Target, a DUF2541 family protein from Mesorhizobium: MKRRTTGLITVLAVLAGAAWPAAAESYGKSALSGQEIYIFRDVSLNADCSSAGANDVRIIAGPSHGKVRLVHAKIYTGFAKSNERWKCNAHKVDGIKGLYRSNPGYKGRDQVTFSVHTYMGNAHQAVVSIDVQ

Starting antibody Fv: VH: QITLKESGPTLVKPTQTLTLTCTVSGFSLDDYWFNWIRQPPGKALEWLGVIWPGDYKEYNAAFMSRLTITKDNSKNQVVLTMNNMDPVDTATYYCARQDYWDFNTGLDYWGQGTLVTVSS VL: DIQMTQSPSSLSASVGDRVTITCKASQDIDTDLAWYQQKPGKAPKLLIYDAKTRYTGVPDRFSGSGYGTDFTFTISSLQPEDIATYFCQQYDKLTFTFGQGTKLEIK

The predicted pose of the binder on its target:
């Protein structure tokens, strides 16, 4: 179970040459109908908080009842204290935001799957379940 | 039900140390940033500091020599310690959470606040 | 520190009026700005985050806009229960900072 856990949501930087077995990470978000909300972020950082390269982020499934846009922005991270990058949480770094908006008037569940490929060839997925109210 | 509750109210003499405890329920401390904010009577809110799930912390530079923020996950508590209190530190003190991975949500839940009075 | 300057400091308006409050940041904060409502003796309540996104349960008469340094909070049709002090807050850079507040009263 990977519901908004500290170590998974913002920690995507993997050392060059390491292959991760891809498993879908999953978490939930709540939204008001028609409201744009921040549902996904991705960063790639060296231990000194500098950029480790651009990741390829794609939407590979959903949404069924809304739209998602990906935006380059400076964002806060959420590395776990066991990660060497945990100090990077204190300031914004370059990253990618995923922004979701339901269709007007829709209430119910929606889901979005993001795929992240690092320039070093590692991959993972994030499955975001959205409760639209 | 999500709640945050500050200990107190507290009377403190000048130079003494203030300790405030924020007890939380309905969510995990590991999923949120925790902020301490104060509001002197009739004045603006002042941010004091924050603690992250990884026990990383940052303090407002104006107070950092006197502040310590800690947490105890087993007790669902976040603790503020402020040394060398002065009458100008009289204020209502709030703990507030911020969505750890959605930092754009602002401070979505606040405690009710606790009055701290510093006087001889 | 990033200074947040609100205008006006106080405001008096009639029920049904459109109310506008502004907040200016001393440096670029992108959209990392929130608006809070605080009634006397109560903790602030989050209304708007990310400059324009209404928090869950907030009526649609409340809105926000802006980017960079200039931000606007609007109540499209003032209601009696909207009497409060309103604060902006930046959370782009630590130390987080608040505007001085705008006290809103009904005529």
């Amino acid at each position: 179970m990977k519901r908004r856990t500290t170590g998974l949501i913002t920690v995507l930087a993997v050392l060059a040459g390491a292959a991760w077995p891809a498993a879908a990470e999953s978490y939930g978000k709540s939204a008001l109908s028609g409201q744009e909300i921040y549902i996904f972020r991705d960063v790639s950082l060296n231990a000194d908080c500098s950029s480790a390269g651009a990741n390829d982020v794609r939407i590979i499934a959903g949404p069924s009842h809304g739209k998602v846009r990906l935006v380059h922005a400076k964002i806060y991270t959420g590395f776990a204290k066991s990660n060497e990058r945990w100090k990077c949480n204190a300031h914004k770094v370059d990253g990618i935001k995923g922004l979701y908006r339901s269709n007007p008037g829709y209430k119910g569940r929606d889901q979005v799957t993001f795929s992240v490929h690092t320039y070093m060839g590692n991959a993972h997925q994030a499955v975001v379940s959205i409760d639209v109210q | 039900q999500i709640t945050l509750k500050e200990s107190g109210p507290t009377l403190v003499k000048p130079t003494q140390t203030l300790t405030l405890t924020c007890t939380v329920s309905g969510f995990s401390l590991d999923d949120y940033w925790f902020n301490w904010i104060r509001q002197p009577p009739g004045k603006a809110l002042e941010w004091l500091g924050v603690i992250w799930p990884g026990d990383y912390k940052e303090y407002n530079a104006a107070f950092m020599s006197r502040l310590t923020i800690t947490k105890d996950n087993s007790k669902n508590q976040v603790v503020l310690t402020m040394n060398n209190m002065d009458p100008v530190d009289t204020a209502t003190y709030y703990c507030a959470r911020q969505d750890y991975w959605d930092f754009n949500t602002g401070l979505d839940y606040w405690g009710q606040g606790t009055l701290v009075t510093v006087s001889s | 520190d990033i200074q947040m300057t609100q205008s006006p400091s106080s405001l008096s308006a009639s029920v049904g009026d459109r109310v506008t409050i502004t907040c200016k940041a001393s440096q670029d904060i992108d959209t990392d700005l929130a608006w809070y409502q605080q009634k006397p003796g109560k903790a602030p309540k989050l209304l708007i985050y990310d400059a324009k996104t209404r928090y869950t349960g907030v009526p649609d008469r409340f809105s926000g806009s802006g980017y960079g340094t200039d931000f606007t909070f609007t109540i499209s049709s003032l209601q009696p229960e909207d009497i409060a002090t309103y604060f902006c807050q930046q959370y782009d850079k630590l130390t987080f900072t608040f505007g001085q507040g705008t006290k809103l009263e009904i005529k």

The site took in strand residues including Y27, K29, I37 to R41 and K97, helical residues W86, K87, N89 and A90, and loops carrying K2, Q35, E36, Y76 to G78, K81, H91 and K92. Target residues have no prefix, while H: and L: mark the binder's heavy and light chains, each numbered sequentially. All structures were predicted by computer, and all outcomes were calculated from their interfaces rather than measured.

The first variant, H:W33->M/H:Y56->M/L:D32->W, changed CDR-H1, CDR-H2 and CDR-L1. The starting design had no reliable pose, so the old residues had no assignable contacts. Predicted affinity decreased. The variant could not be placed reliably either, leaving no contacts to explain the loss.

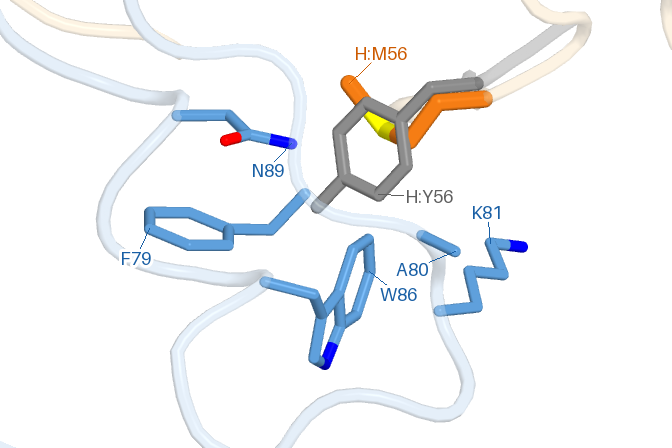
H:Y56->M near F79, K81, W86 and N89, with the old binder laid onto the new pose (old side chain gray, new one orange, target residues blue). Here and below, any dashes link polar atoms that lie close in one sampled model; the discussion ignores those that don't recur across predictions.

H:W101->S/L:T53->L shrank a CDR-H3 side chain and made a CDR-L2 one more hydrophobic, again at positions without known contacts. The pair was predicted to be advantageous and became the current lead. A defined pose emerged, with a backbone hydrogen bond between H:S101 and K29, and L:L53 resting against Q35 and E36. Removing the indole may have let CDR-H3 settle while leucine added packing, but their contributions were not separated.

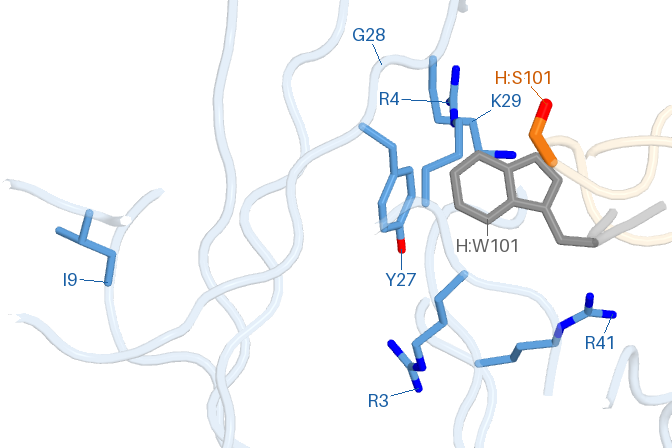
H:W101->S with Y27, G28, K29 and R41.

L:Y49->F/L:Y55->W altered a framework tyrosine that grazed Q35 and I37 and a CDR-L2 tyrosine that grazed L32. Predicted affinity was essentially unchanged, and the current lead was kept. L:F49 brushed Q35 and L:W55 brushed L32, so these rings probably lay too near the edge of the interface to matter much.

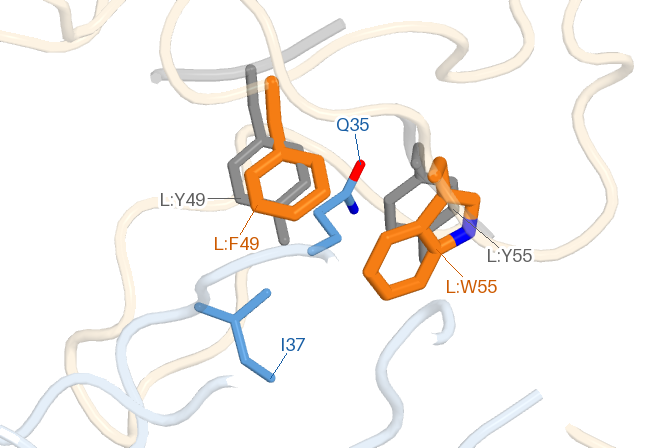
L:Y49->F/L:Y55->W with Q35 and I37.

H:D102->I/H:N104->S/L:L53->D replaced the CDR-H3 residues that formed a salt bridge with K29 and lay against Y76, respectively, plus the leucine on Q35 and E36. The result was a large predicted loss. No dependable pose remained. Breaking the salt bridge and putting a carboxylate near acidic E36 were both plausible causes.

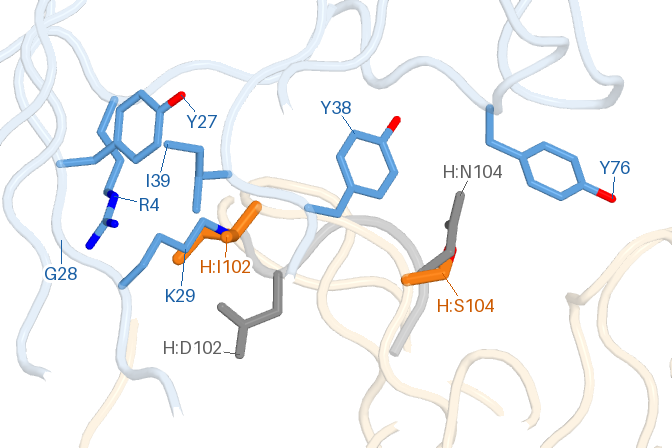
H:D102->I/H:N104->S near K29, Y38 and Y76, with the variant laid onto the earlier pose.

In H:W52->T/H:S101->A/H:F103->L, the outgoing CDR-H2 tryptophan had covered N89 and A90, the serine had its backbone hydrogen bond with K29, and the CDR-H3 phenylalanine had pressed against Y38, F40 and R41. The set was predicted to be tolerated, without displacing the current lead. The binder moved: H:T52 only skimmed N89, H:A101 skimmed Y38 and R41, and H:L103 settled on Y76. The new packing may have offset what the smaller side chains gave up.

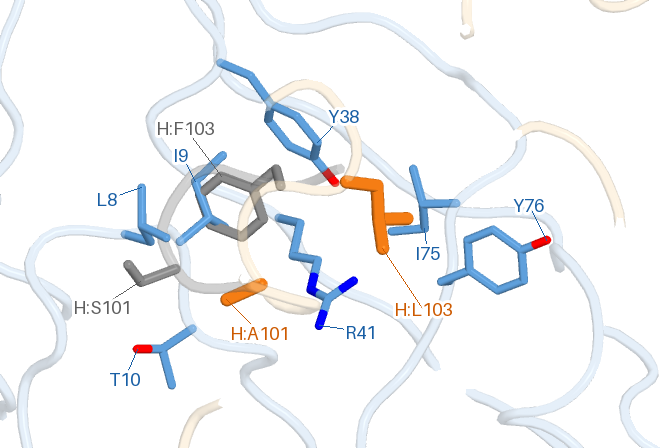
H:S101->A/H:F103->L with Y38, R41, I75 and Y76.

L:L53->K/L:T56->N stayed within CDR-L2, where the leucine lay on Q35 and E36 and the threonine lightly touched S30 and Q133. This was predicted to be harmful. L:K53 kept the leucine's partners, and L:N56 just reached L32. Lysine formed no salt bridge with E36, so it may have brought an uncompensated charge into the interface.

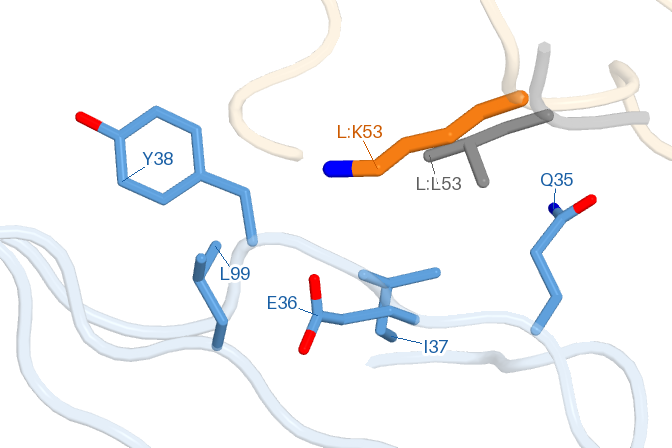
L:L53->K with Q35, E36, I37 and Y38.

H:W33->F/H:W52->L/L:L53->I trimmed the tryptophan on Y76 and the one on N89 and A90, and reshaped the leucine on Q35 and E36. A predicted loss followed. H:F33 still met Y76, H:L52 kept N89 but not A90, and L:I53 traded E36 for I37. The smaller heavy-chain residues may have covered less surface, though no single mutation could be blamed.

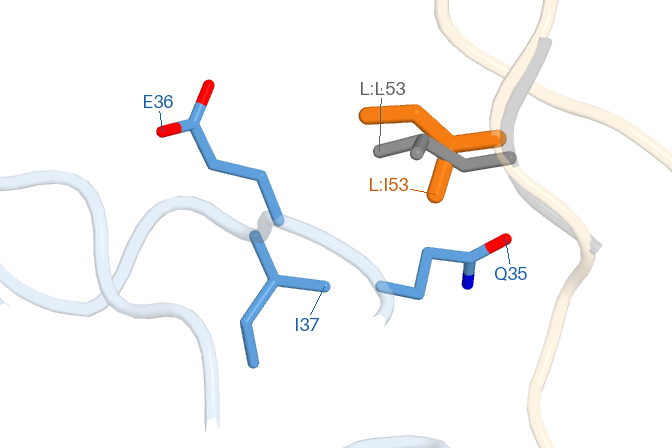
L:L53->I with Q35, E36 and I37.

H:S101->F/L:L53->T put a ring in place of the serine bonded to K29 and restored the original threonine beside Q35 and E36. Predicted affinity decreased sharply. The binder no longer had a clear placement, which could reflect crowding at H:101, poorer packing at L:53, or both.

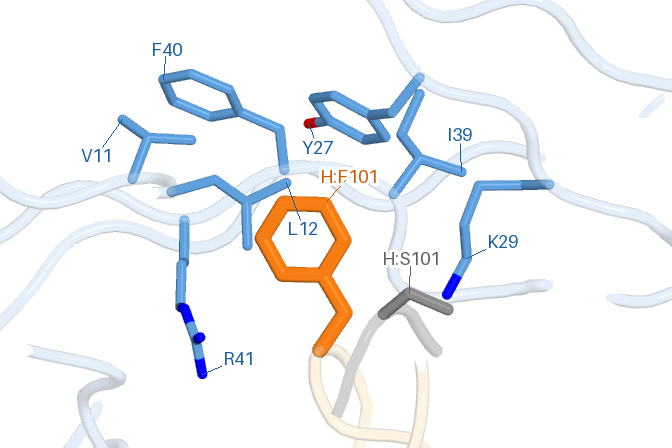
H:S101->F with Y27, K29, I39, F40 and R41.

H:S101->W/L:K52->S/L:L53->T changed the same serine and leucine, along with a CDR-L2 lysine that had no lasting target contact. It was predicted to be severely damaging, and the pose again became uncertain. Apart from L:S52, this was the starting sequence, so undoing the earlier pair of mutations was the likely cause.

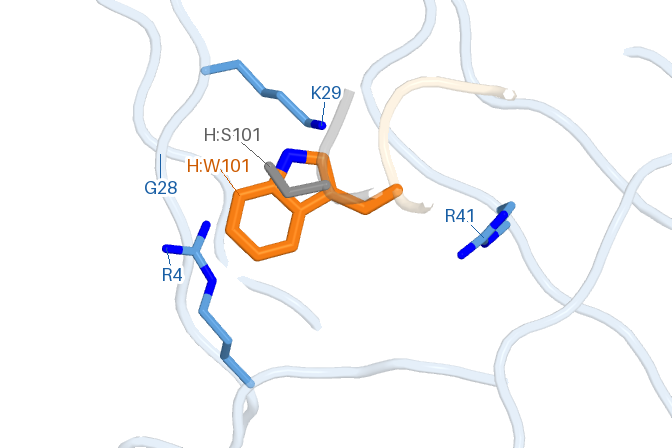
H:S101->W near R4, G28, K29 and R41, with the variant laid onto the earlier pose.

H:W52->L/H:Y100->A removed the tryptophan on N89 and A90 and a CDR-H3 tyrosine that lay against R41, T77 and G78, hydrogen bonding to R41 and the G78 backbone. Predicted affinity increased, making this the current lead. H:L52 rested on N89, and H:A100 made a backbone hydrogen bond with R41. In CDR-H2, H:P53 gained packing on G78 and a backbone hydrogen bond with N89, while H:D55 reached K81. Shedding bulk, even a well-connected tyrosine, may have let this loop approach more closely.

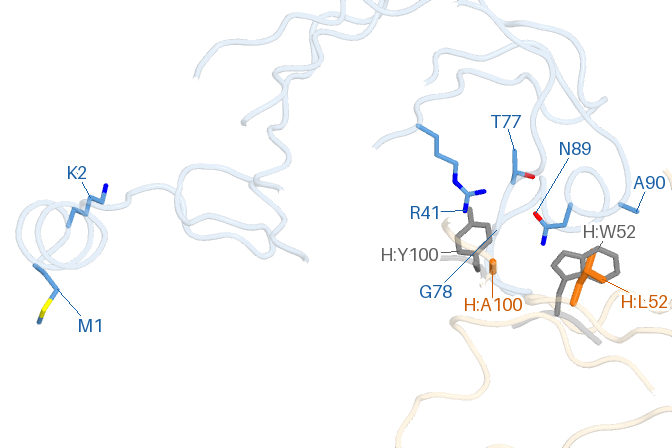
H:W52->L/H:Y100->A with R41, T77, G78, N89 and A90.

H:A100->W/H:S101->F/L:L53->T acted on the alanine bonded to R41, the serine that now only grazed R41, and the leucine on Q35. The combination was predicted to be very harmful. H:W100 kept the backbone bond and met G78, but H:F101 found no stable partner and L:T53 made only glancing contacts. The binder shifted, bringing H:F103 onto I39, F40 and R41 at the cost of the new H:P53 and H:D55 contacts. Adjacent bulky rings may have pushed CDR-H2 away.

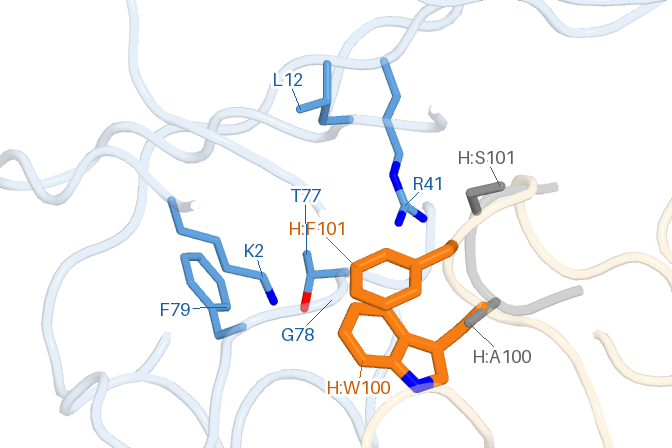
H:A100->W/H:S101->F with R41, T77, G78 and F79.

H:T105->R/L:L53->T exchanged a CDR-H3 threonine with no persistent contact and the leucine on Q35. The outcome was a predicted loss. H:R105 reached Y76, and L:T53 stayed on Q35. In an altered pose, H:L52 gained A90 and H:F103 gained I39 and F40, but H:P53 and H:D55 let go of G78, N89 and K81. That trade may have been unfavorable, though it was unclear which mutation drove it.

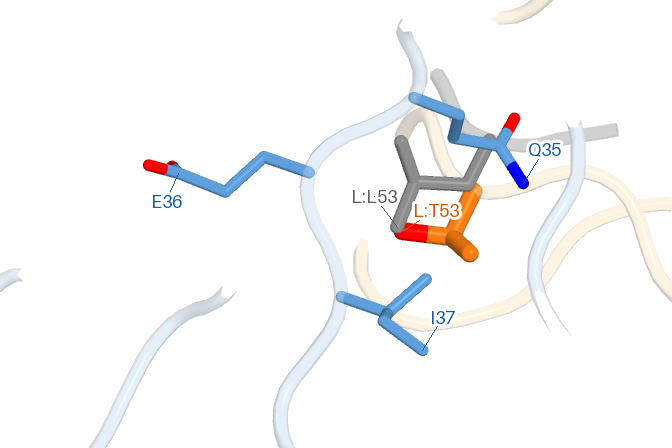
L:L53->T with Q35, E36 and I37.

H:W33->F/H:T105->R/H:G106->A changed the CDR-H1 tryptophan on Y76 and two CDR-H3 residues that did not steadily touch the target. This brought a large predicted gain and became the current lead. The binder repositioned, with H:F33 on N89 and H:R105 lying against Y76 while hydrogen bonding to the backbones of T77 and N89. H:A106 still had no steady partner. The recent H:P53 and H:D55 contacts were lost, but H:D30 formed a salt bridge with K81 and H:L52 met W86.

Arginine's reach and hydrogen bond donors plausibly outweighed its closeness to the like charge of R41. Both H:W33->F and H:T105->R had appeared in losing variants, so context probably mattered: the smaller ring may have freed Y76 for arginine, or alanine may have steadied the loop.

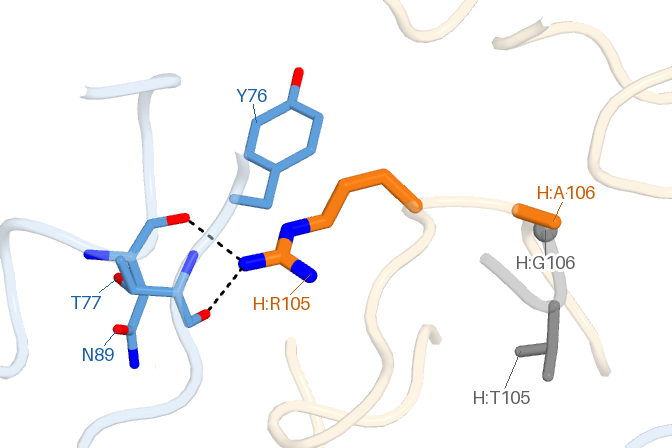
H:T105->R/H:G106->A near Y76, T77 and N89, with the old binder laid onto the new pose.

H:G54->N/H:E58->Y/L:Y55->F involved a CDR-H2 glycine grazing K81 and W86, a glutamate in the same loop that packed and hydrogen bonded with H91, and a tyrosine just reaching M1. It was predicted to be damaging. H:N54 and H:P53 met W86, H:Y58 lay on A90 and H91 without the hydrogen bond, and L:F55 had no regular contact. H:Y56 lost W86 and A90, and L:Y49 lost K2. The new packing apparently did not repay these losses.

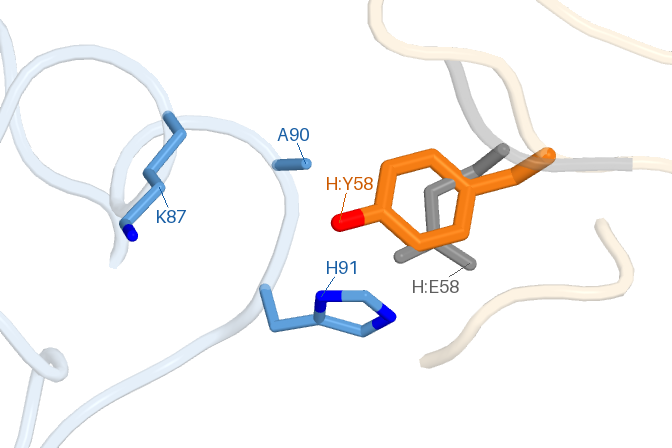
H:E58->Y with K87, A90 and H91.

H:G54->M/H:F103->Q/L:L53->S replaced that glycine, the leucine now on I37, and the phenylalanine nestled among Y27, K29 and Y38 to R41. Predicted affinity decreased steeply. H:M54 reached W86, but H:Q103 merely brushed Y38 and L:S53 brushed Q35. The pose moved, separating H:P53 from K81 and L:Y49 from K2, and breaking a backbone hydrogen bond between H:D102 and R41. Polar side chains probably could not replace the hydrophobic packing on the strands.

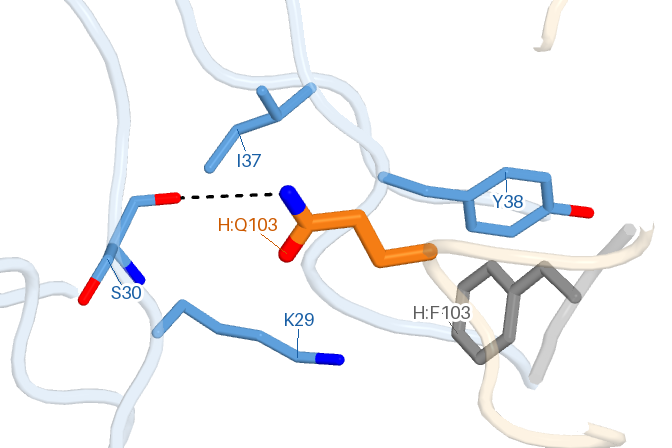
H:F103->Q near K29, S30, I37 and Y38, with the old binder laid onto the new pose.

H:Y56->K/H:D102->Y took out the CDR-H2 ring on W86, K87 and A90 and the aspartate that now paired with K2 besides bonding to R41. The pair was predicted to be highly damaging. No trustworthy pose was left. Adding a positive charge and removing a negative one likely suited this basic surface poorly.

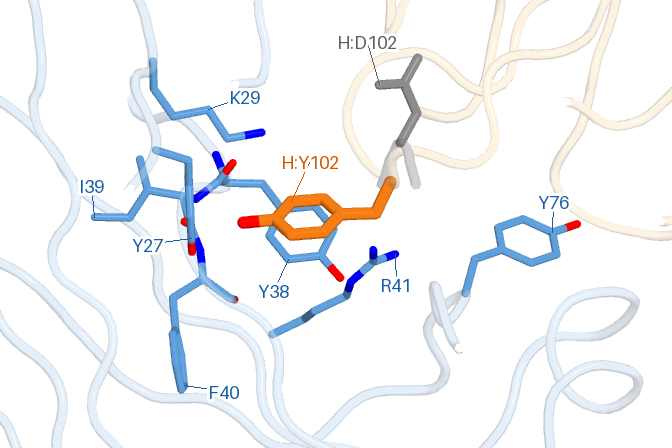
H:D102->Y near Y27, K29, Y38 and R41, with the variant laid onto the earlier pose.

H:D30->W/L:Y91->E changed the CDR-H1 aspartate paired with K81 and a CDR-L3 tyrosine that had a backbone hydrogen bond with Y76. The predicted loss was large. H:W30 found no lasting contact, and L:E91 scarcely reached Y76. As the binder shifted, L:R54 picked up L32 and Q35 and L:L94 bonded to Y76, but H:F33 left N89 and H:L52 left W86 and K87. The salt bridge may have helped hold the heavy chain against the helical patch.

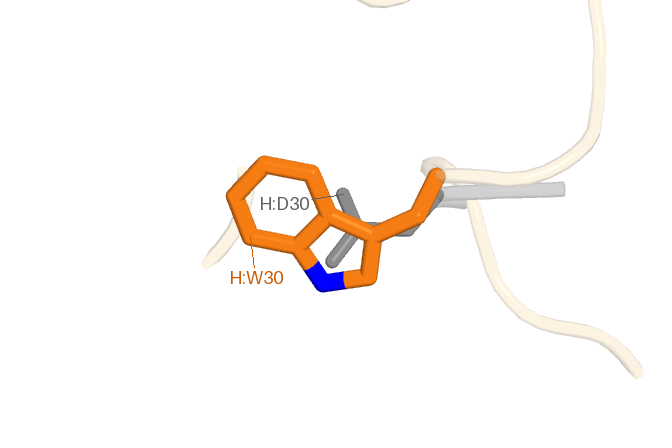
H:D30->W, with the old binder laid onto the new pose and no target residue close enough to draw.

The best design overall carried H:W33->F/H:W52->L/H:Y100->A/H:W101->S/H:T105->R/H:G106->A/L:T53->L. It had a confidently modelled interface and a large predicted gain over the start.

Final sequence: VH: QITLKESGPTLVKPTQTLTLTCTVSGFSLDDYFFNWIRQPPGKALEWLGVILPGDYKEYNAAFMSRLTITKDNSKNQVVLTMNNMDPVDTATYYCARQDASDFNRALDYWGQGTLVTVSS VL: DIQMTQSPSSLSASVGDRVTITCKASQDIDTDLAWYQQKPGKAPKLLIYDAKLRYTGVPDRFSGSGYGTDFTFTISSLQPEDIATYFCQQYDKLTFTFGQGTKLEIK

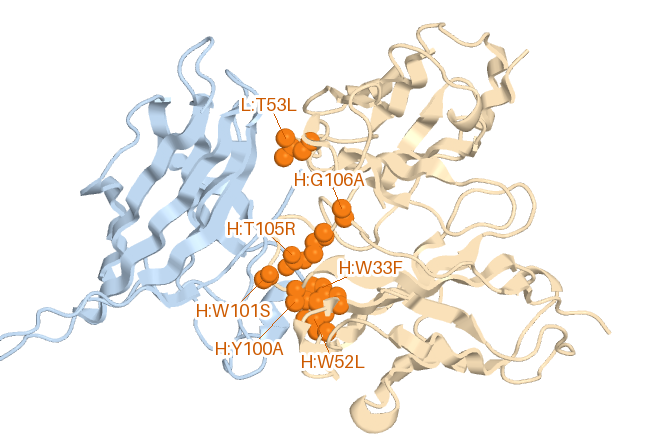
The whole final complex, with the target pale blue, the binder pale orange and the side chains that differ from the start as orange spheres.

The predictions favored a CDR-H3 with small residues at H:100 and H:101, a hydrophobic side chain at H:103, and arginine at H:105 against Y76, accompanied by H:F33 and H:A106. Phenylalanine at H:103 covered the target's strands, although leucine was tolerated in an earlier variant. H:F33, H:L52 and H:Y56 supplied aromatic and aliphatic packing on the helical patch from W86 to A90. Leucine appeared preferable at L:53, where every replacement came with a predicted loss, though always alongside other mutations.

Around this packing, the models favored acidic residues facing the target's lysines: H:D30 with K81, H:D102 with K2, L:D30 with K97, and L:D32 and L:D92 with K92, while H:E58 hydrogen bonded to H91. Judging from combined mutations, the predictions argued against bulky aromatics at H:101, polar residues at H:103 or L:53, lysine at H:56, and trading the interface's carboxylates for large uncharged side chains.